Notes on a minibinder for a DUF721 domain-containing protein

A lone arginine stands near one end of the helical site on this target, a DUF721 domain-containing protein from Bacteroidota. The rest of the site mixes hydrophobic side chains with lysines and other polar residues.

Target sequence: MRKSYPQSIDQVVNEYLKALKIDKKLLEIRTANRWDEIIGKKIANATTKIYVEKQKLYVFISSPVIKQELFIIKDGIIKRFNELAGEQLINDIIFK

Starting binder, 85 residues: SLKELELRLLAAIQEKAEEMAEQLKNAKSLDDIRSVFRKFGMDPDEILRGFDSEKQIKYLVSAITEGLEEAAEEAKEAYAELAAQ

Here is the predicted structure of the unmutated complex.
Amino acid sequence: MRKSYPQSIDQVVNEYLKALKIDKKLLEIRTANRWDEIIGKKIANATTKIYVEKQKLYVFISSPVIKQELFIIKDGIIKRFNELAGEQLINDIIFK
Amino acid sequence: SLKELELRLLAAIQEKAEEMAEQLKNAKSLDDIRSVFRKFGMDPDEILRGFDSEKQIKYLVSAITEGLEEAAEEAKEAYAELAAQ
Repeated sequence: MRKSYPQSIDQVVNEYLKALKIDKKLLEIRTANRWDEIIGKKIANATTKIYVEKQKLYVFISSPVIKQELFIIKDGIIKRFNELAGEQLINDIIFK
Repeated sequence: SLKELELRLLAAIQEKAEEMAEQLKNAKSLDDIRSVFRKFGMDPDEILRGFDSEKQIKYLVSAITEGLEEAAEEAKEAYAELAAQ
């Protein structure tokens, strides 16, 4: 037998929901909480809000100069974010 | 049949996702949140690890709730599409 005791349909569905929706959200949030490791503490301190939705990283920065600087290096930031996460979590960054 | 099994699984996913999301939305305390995760066979210590403030935990729970609502809607749509074949 694959297991000593078979899993119920309830257990399989609960494990599926955890893997698809909860574990991925945890990874997104934990990776976003490490923003200072991606961009450095100075810029991270200028970030007022950050979150992932629909494979886009939303970064709120009040300074127009910093925002423009980050936009120029956007593709490098995406690569570093996904490297830190260990999978392709985001495909774009939206600066607000 | 395979189709019937898939329809059963999609319906179960929708029902469970909706139930968990509703319970998380109605949770009034950290103990409530922990109980919801345990009810669904999940270790609350694993899920909440590294989230030490009430603000961080509320944000995490809100994000999880939204993901569960999305899962329920996706399962509902997949069910309707498969049933129409």

All structures and outcomes here are computed predictions, untested by experiment. The binder meets the target with three helices and the loop between helices 2 and 3. Each step makes replacements in the parent sequence, the best design so far.

Step 1 makes M42K, E46D and A63I. In the loop, M42 rests on target K18 and I22, while E46 pairs with target K18 and has a backbone hydrogen bond to target R30. A63 in helix 3 grazes target K25 and I29. The predicted outcome is a large loss of binding, with no reliable pose. A lysine beside target K18 may be repelled, though its effect is not isolated.

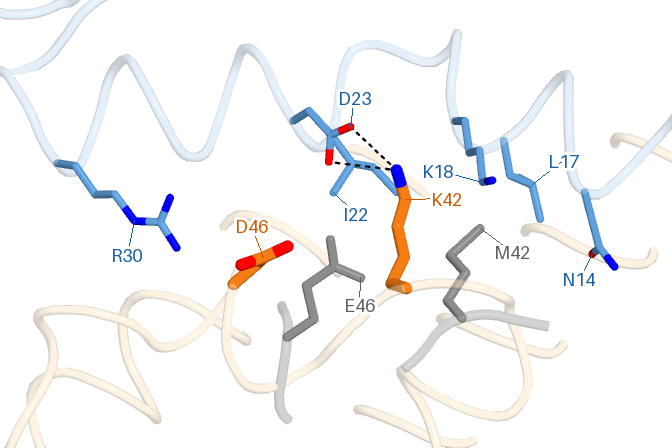
M42K and E46D near target K18, I22 and R30, with old side chains gray, new ones orange and target residues blue. Each close-up shows one of several predicted models, with close polar atoms joined by dashes; a bond that most other predictions lack is treated as absent in the text.

Step 2 makes A17Y in helix 1 and Y59W and E74D in helix 3. A17 touches target L17, Y59 touches target I29, and E74 forms a salt bridge with target K21. The prediction is that these may render the binder far less potent than the parent sequence. No convincing complex forms, perhaps because the larger rings crowd the interface.

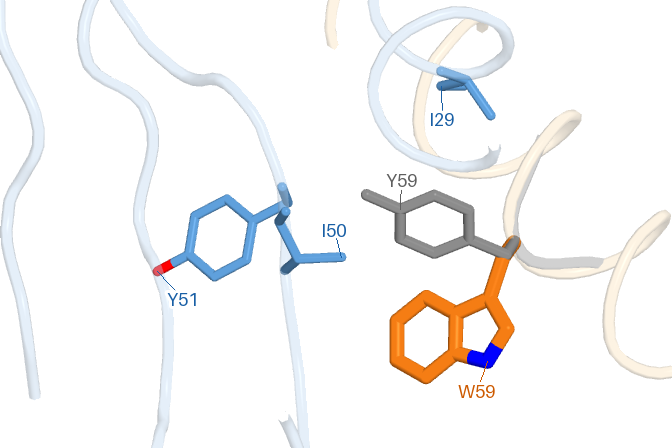
Y59W, overlaid on the parent pose, near target I29, I50 and Y51.

Step 3 makes F40Y in helix 2 and R49T in the loop. The old residues have backbone hydrogen bonds to target N14 and R30, respectively, and R49 puts positive charge near that arginine. The computed call is that binding is about flat, so the parent sequence stays. Both bonds persist, plausibly because they depend little on the binder's side chains.

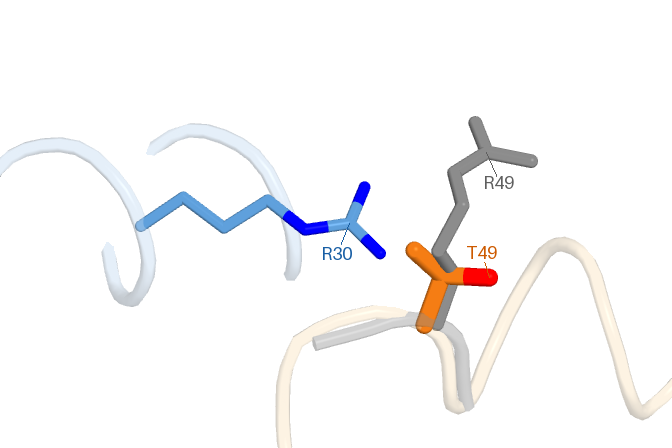
R49T beside target R30.

Step 4 makes K16Y and Y59W. K16 in helix 1 lies against target V13 and pairs with target D10, while Y59 leans on target I29. All told, the variant is predicted to bind far more weakly, and its placement is uncertain. The lost charge or the bulky tryptophan could be responsible.

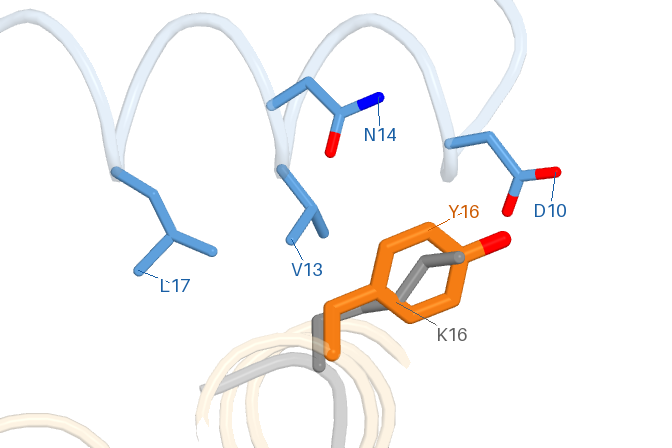
K16Y among target D10, V13, N14 and L17.

Step 5 makes M20L in helix 1 and Y59F, where the old residues touch target I22 and I29, respectively. In this model, the pair appears to leave the binder no better or worse at binding, and is not kept. L20 only grazes target I22 and F59 has no steady contact, suggesting that neither original contact is essential.

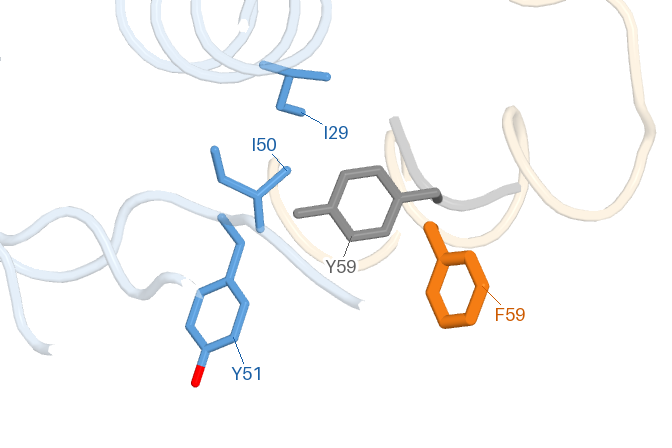
Y59F near target I29, I50 and Y51.

Step 6 examines A17I and G41A. A17 sits against target L17, and G41 in the loop brushes target N14. Predicted binding is greatly diminished, with no dependable pose. Position 17 may lack room, or the loop may need glycine's flexibility.

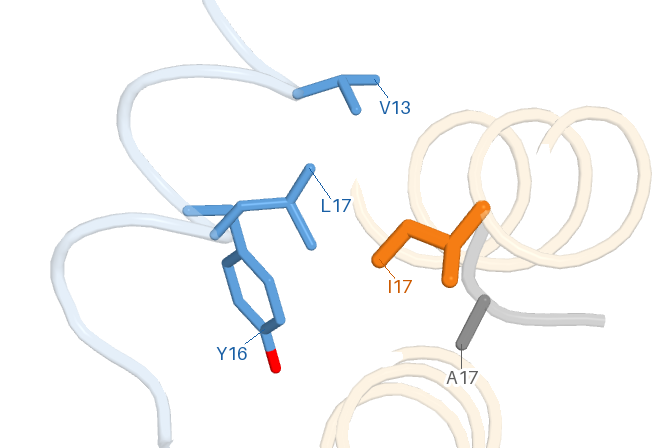
A17I near target V13, Y16 and L17.

Step 7 makes E46R, Y59F and E74D. The two glutamates pair with target K18 and K21, respectively, and Y59 touches target I29. The modelled outcome is a loss of binding. R46 keeps the backbone bond to target R30, and F59 meets target I29 and Y51, but both salt bridges disappear. Reversing one charge and shortening the other's reach probably explains the decline.

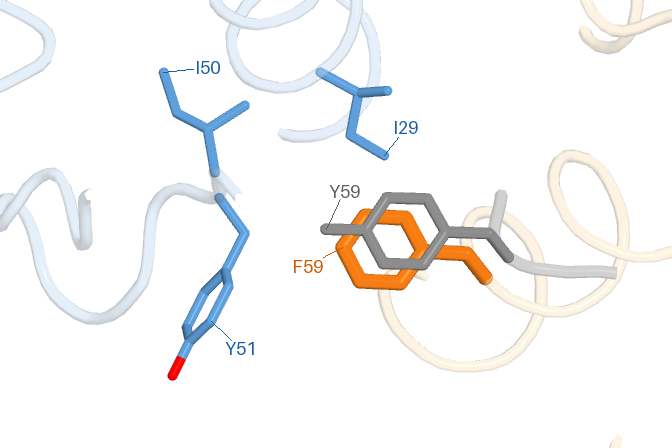
Y59F beside target I29, I50 and Y51.

Step 8 makes M20L, M42F and G67S. Both methionines touch target I22, M42 also meets target K18, and G67 in helix 3 skims target K21. By prediction, these may render the binder far more potent, and the variant becomes the parent sequence. F42 covers target N14, K18 and I22, while L20 only grazes target I22. S67 rests on target K21 and hydrogen bonds to its backbone. Binder L9 now reaches target V12, and binder K16 adds target N14 and L17. Since M20L was part of a neutral step, the broad ring and the new hydroxyl are the likelier contributors.

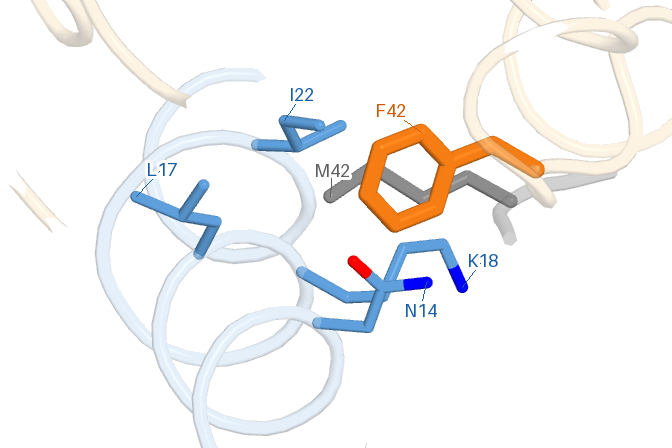
M42F among target N14, L17, K18 and I22.

Step 9 makes R34K, S35A and L60P. R34 and S35 in helix 2 have no lasting target contact, while L60 in helix 3 lies by target L26. The computed call is that binding is sharply down, without a trustworthy pose. An effect on the binder's fold is possible, but the contacts do not identify a cause.

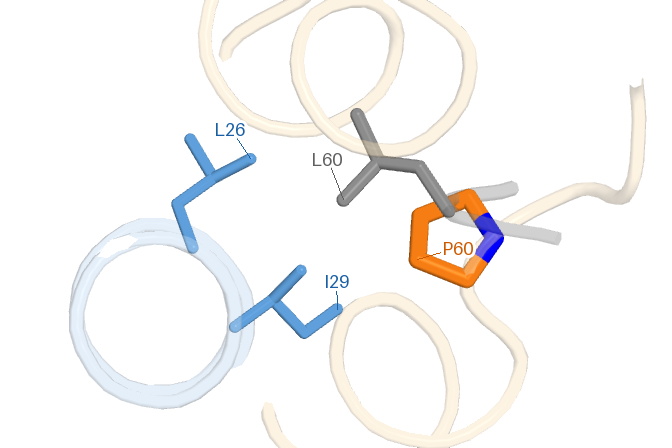
L60P, overlaid on the parent pose, near target L26 and I29.

Step 10 makes R8V and E46D. R8 in helix 1 touches target I9. E46 pairs with target K18, lies near target D23 and has its backbone bond to target R30. All told, the variant is expected to bind much as before, and is set aside. V8 meets target Y5 and I9, while the backbone bond and some packing elsewhere lapse. D46 retains the salt bridge, so charge may matter more than length here.

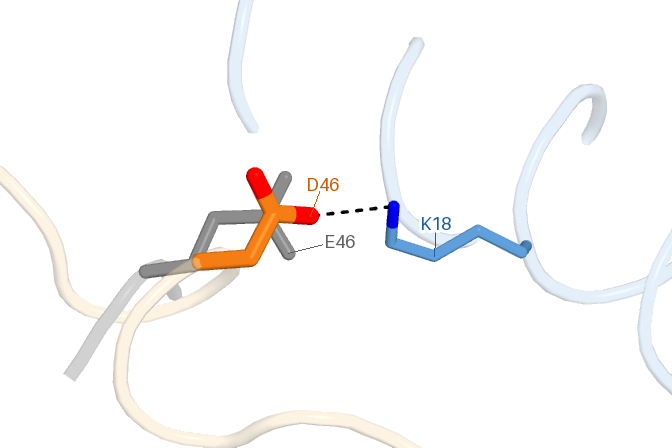
E46D beside target K18.

Step 11 makes K16M, F51Q and L68Y. K16 engages target D10, V13, N14 and L17, loop residue F51 lies on target I29 and R30, and L68 in helix 3 brushes target L17 and K21. In this model, the replacements appear to leave the binder much worse at binding, with no settled pose. Methionine cannot reproduce lysine's polar bonds, which is one possible cause.

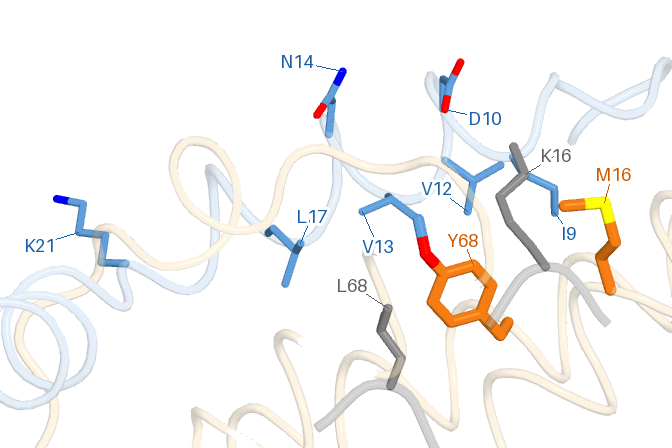
K16M and L68Y near target D10, V13, N14, L17 and K21.

Step 12 examines K55E and L60P in helix 3. K55 has no steady target contact, and L60 touches target L26. Predicted binding is enhanced, and both replacements enter the parent sequence. P60 meets target I29, binder I64 takes over target L26 from binder I47, and E55 stays out of contact. A small repacking may explain the gain. Proline is evidently tolerated here, so it cannot alone explain step 9.

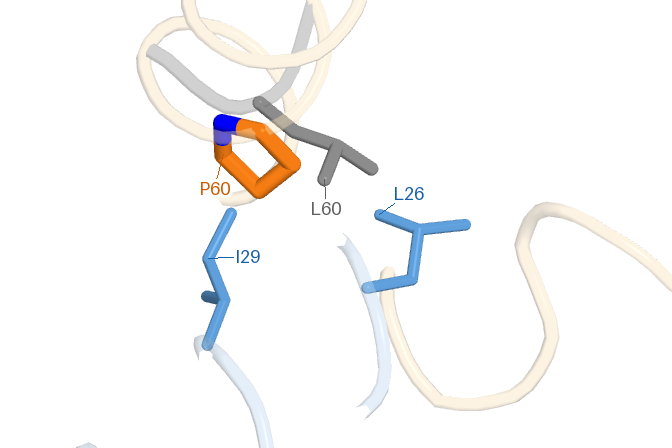
L60P beside target L26 and I29.

Step 13 makes I47Q, F51Q and A71Q. In the loop, I47 touches target I22 and has a backbone bond to target R30, on which F51 also rests. A71 in helix 3 meets target K21. The predicted outcome is a large loss of binding, with no credible complex. Polar glutamines probably substitute poorly for this nonpolar packing.

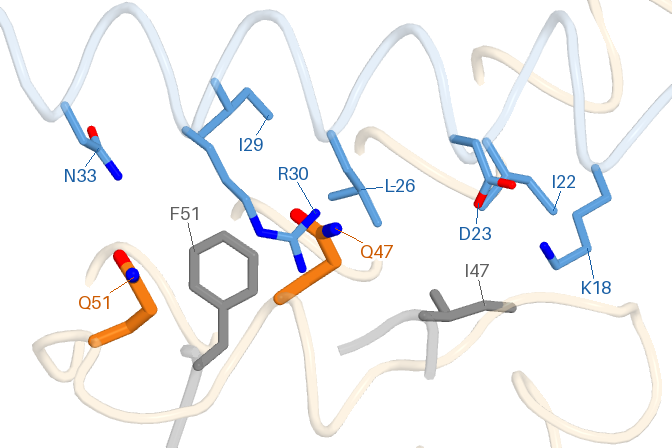
I47Q and F51Q, overlaid on the parent pose, near target I22, L26, I29 and R30.

Step 14 makes L9F, I13W and K16G along helix 1. L9 touches target V12, I13 touches target V13 and Y16, and K16 bonds to target D10 and N14. As modelled, these may render the binder far less potent, and its position is unresolved. Crowding, lost polar bonds and a helix loosened by glycine are all plausible reasons.

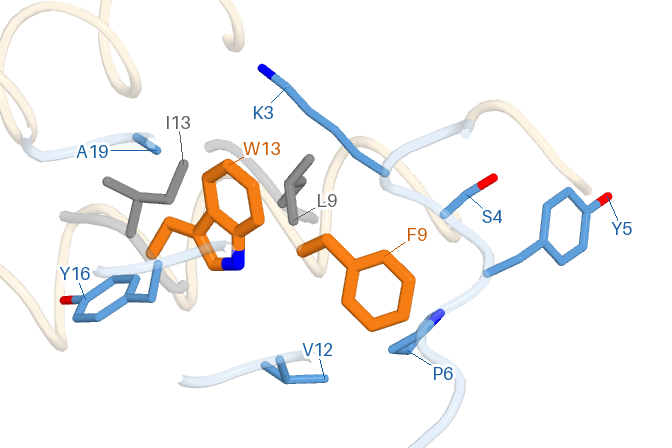
L9F and I13W near target Y5, V12 and Y16.

Step 15 makes I13V, A17V and E74F. I13 lies on target V13 and Y16, A17 meets target L17, and E74 pairs with target K21. The computed call is that binding is far down, with no reliable placement. Added bulk at 17 and disruption of the salt bridge both echo earlier losses, though neither is isolated.

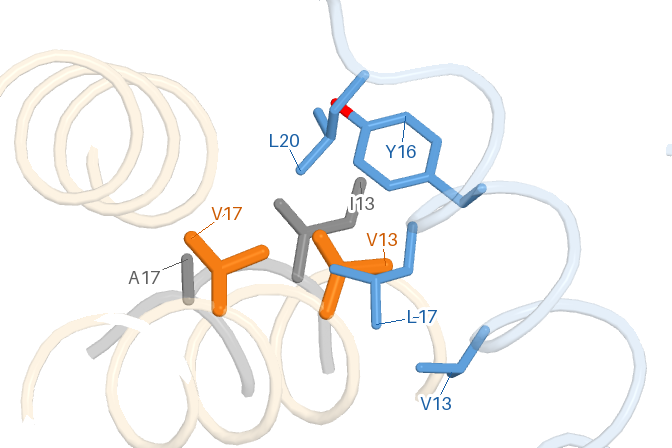
I13V and A17V near target V13, Y16, L17 and L20.

Step 16 makes L9I, I13V and P60E. L9 touches target V12, I13 touches target V13 and Y16, and P60 touches target I29. All told, the variant is predicted to bind more strongly and becomes the parent sequence. Binder I9 meets target I9, and binder V13 keeps its predecessor's partners. E60 lies along target L26 and I29 and forms a salt bridge with target R30. That pairing may outweigh the lost packing of binder A17 and F51 and the lost backbone bond of binder R49, although the helix 1 replacements could share the credit.

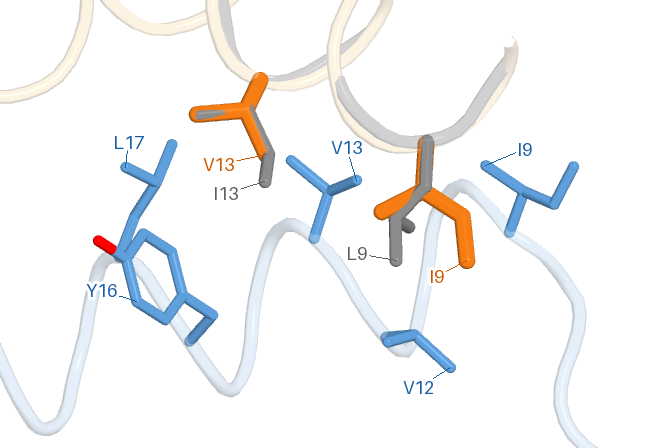
I13V and L9I near target I9, V12, V13 and Y16.

Step 17 makes V13E, L48F and E60R. Binder V13 rests on target V13 and Y16, loop residue L48 grazes target R30, and E60 pairs with that arginine. In this model, the replacements appear to leave the binder much worse at binding, without a clear pose. Charge on a hydrophobic patch and repulsion between arginines are likely reasons.

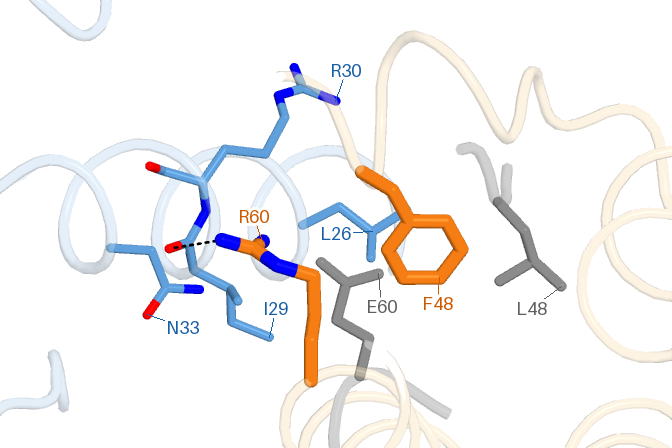
E60R and L48F near target L26, I29, R30 and N33.

The best design comes from step 16 and is predicted to bind far better than the start, with a confidently modelled interface. It carries L9I, I13V, M20L, M42F, K55E, L60E and G67S.

Final sequence: SLKELELRILAAVQEKAEELAEQLKNAKSLDDIRSVFRKFGFDPDEILRGFDSEEQIKYEVSAITESLEEAAEEAKEAYAELAAQ

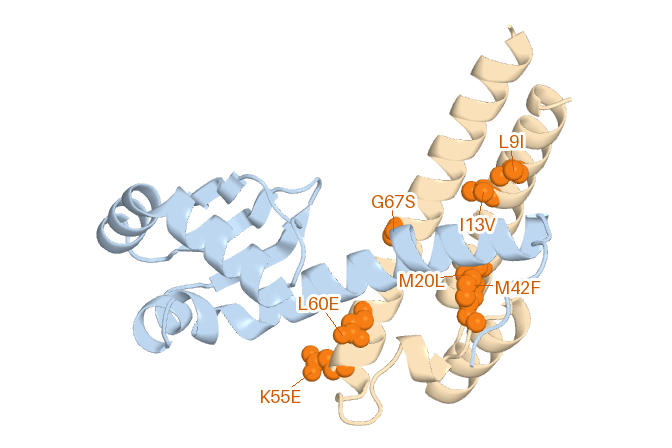
The final complex, with the target pale blue, the binder pale orange and side chains that differ from the start as orange spheres.

The predictions favor hydrophobic packing bordered by complementary charges. Modest aliphatic side chains at binder positions 9 and 13 cover target I9, V13 and Y16, while phenylalanine at 42 and isoleucines at 47 and 64 surround target I22. Lysine at 16 suits target D10 and N14, and serine at 67 reaches the backbone of target K21. An acid at 46 and glutamates at 60 and 74 pair with target K18, R30 and K21, respectively.

Because the replacements come in groups, what to avoid is an inference. The predictions disfavor enlarging binder A17, tryptophan at 13 or 59, charge at 13 or 42, glutamine at 47 or 51, and removing or reversing the charges that form the salt bridges.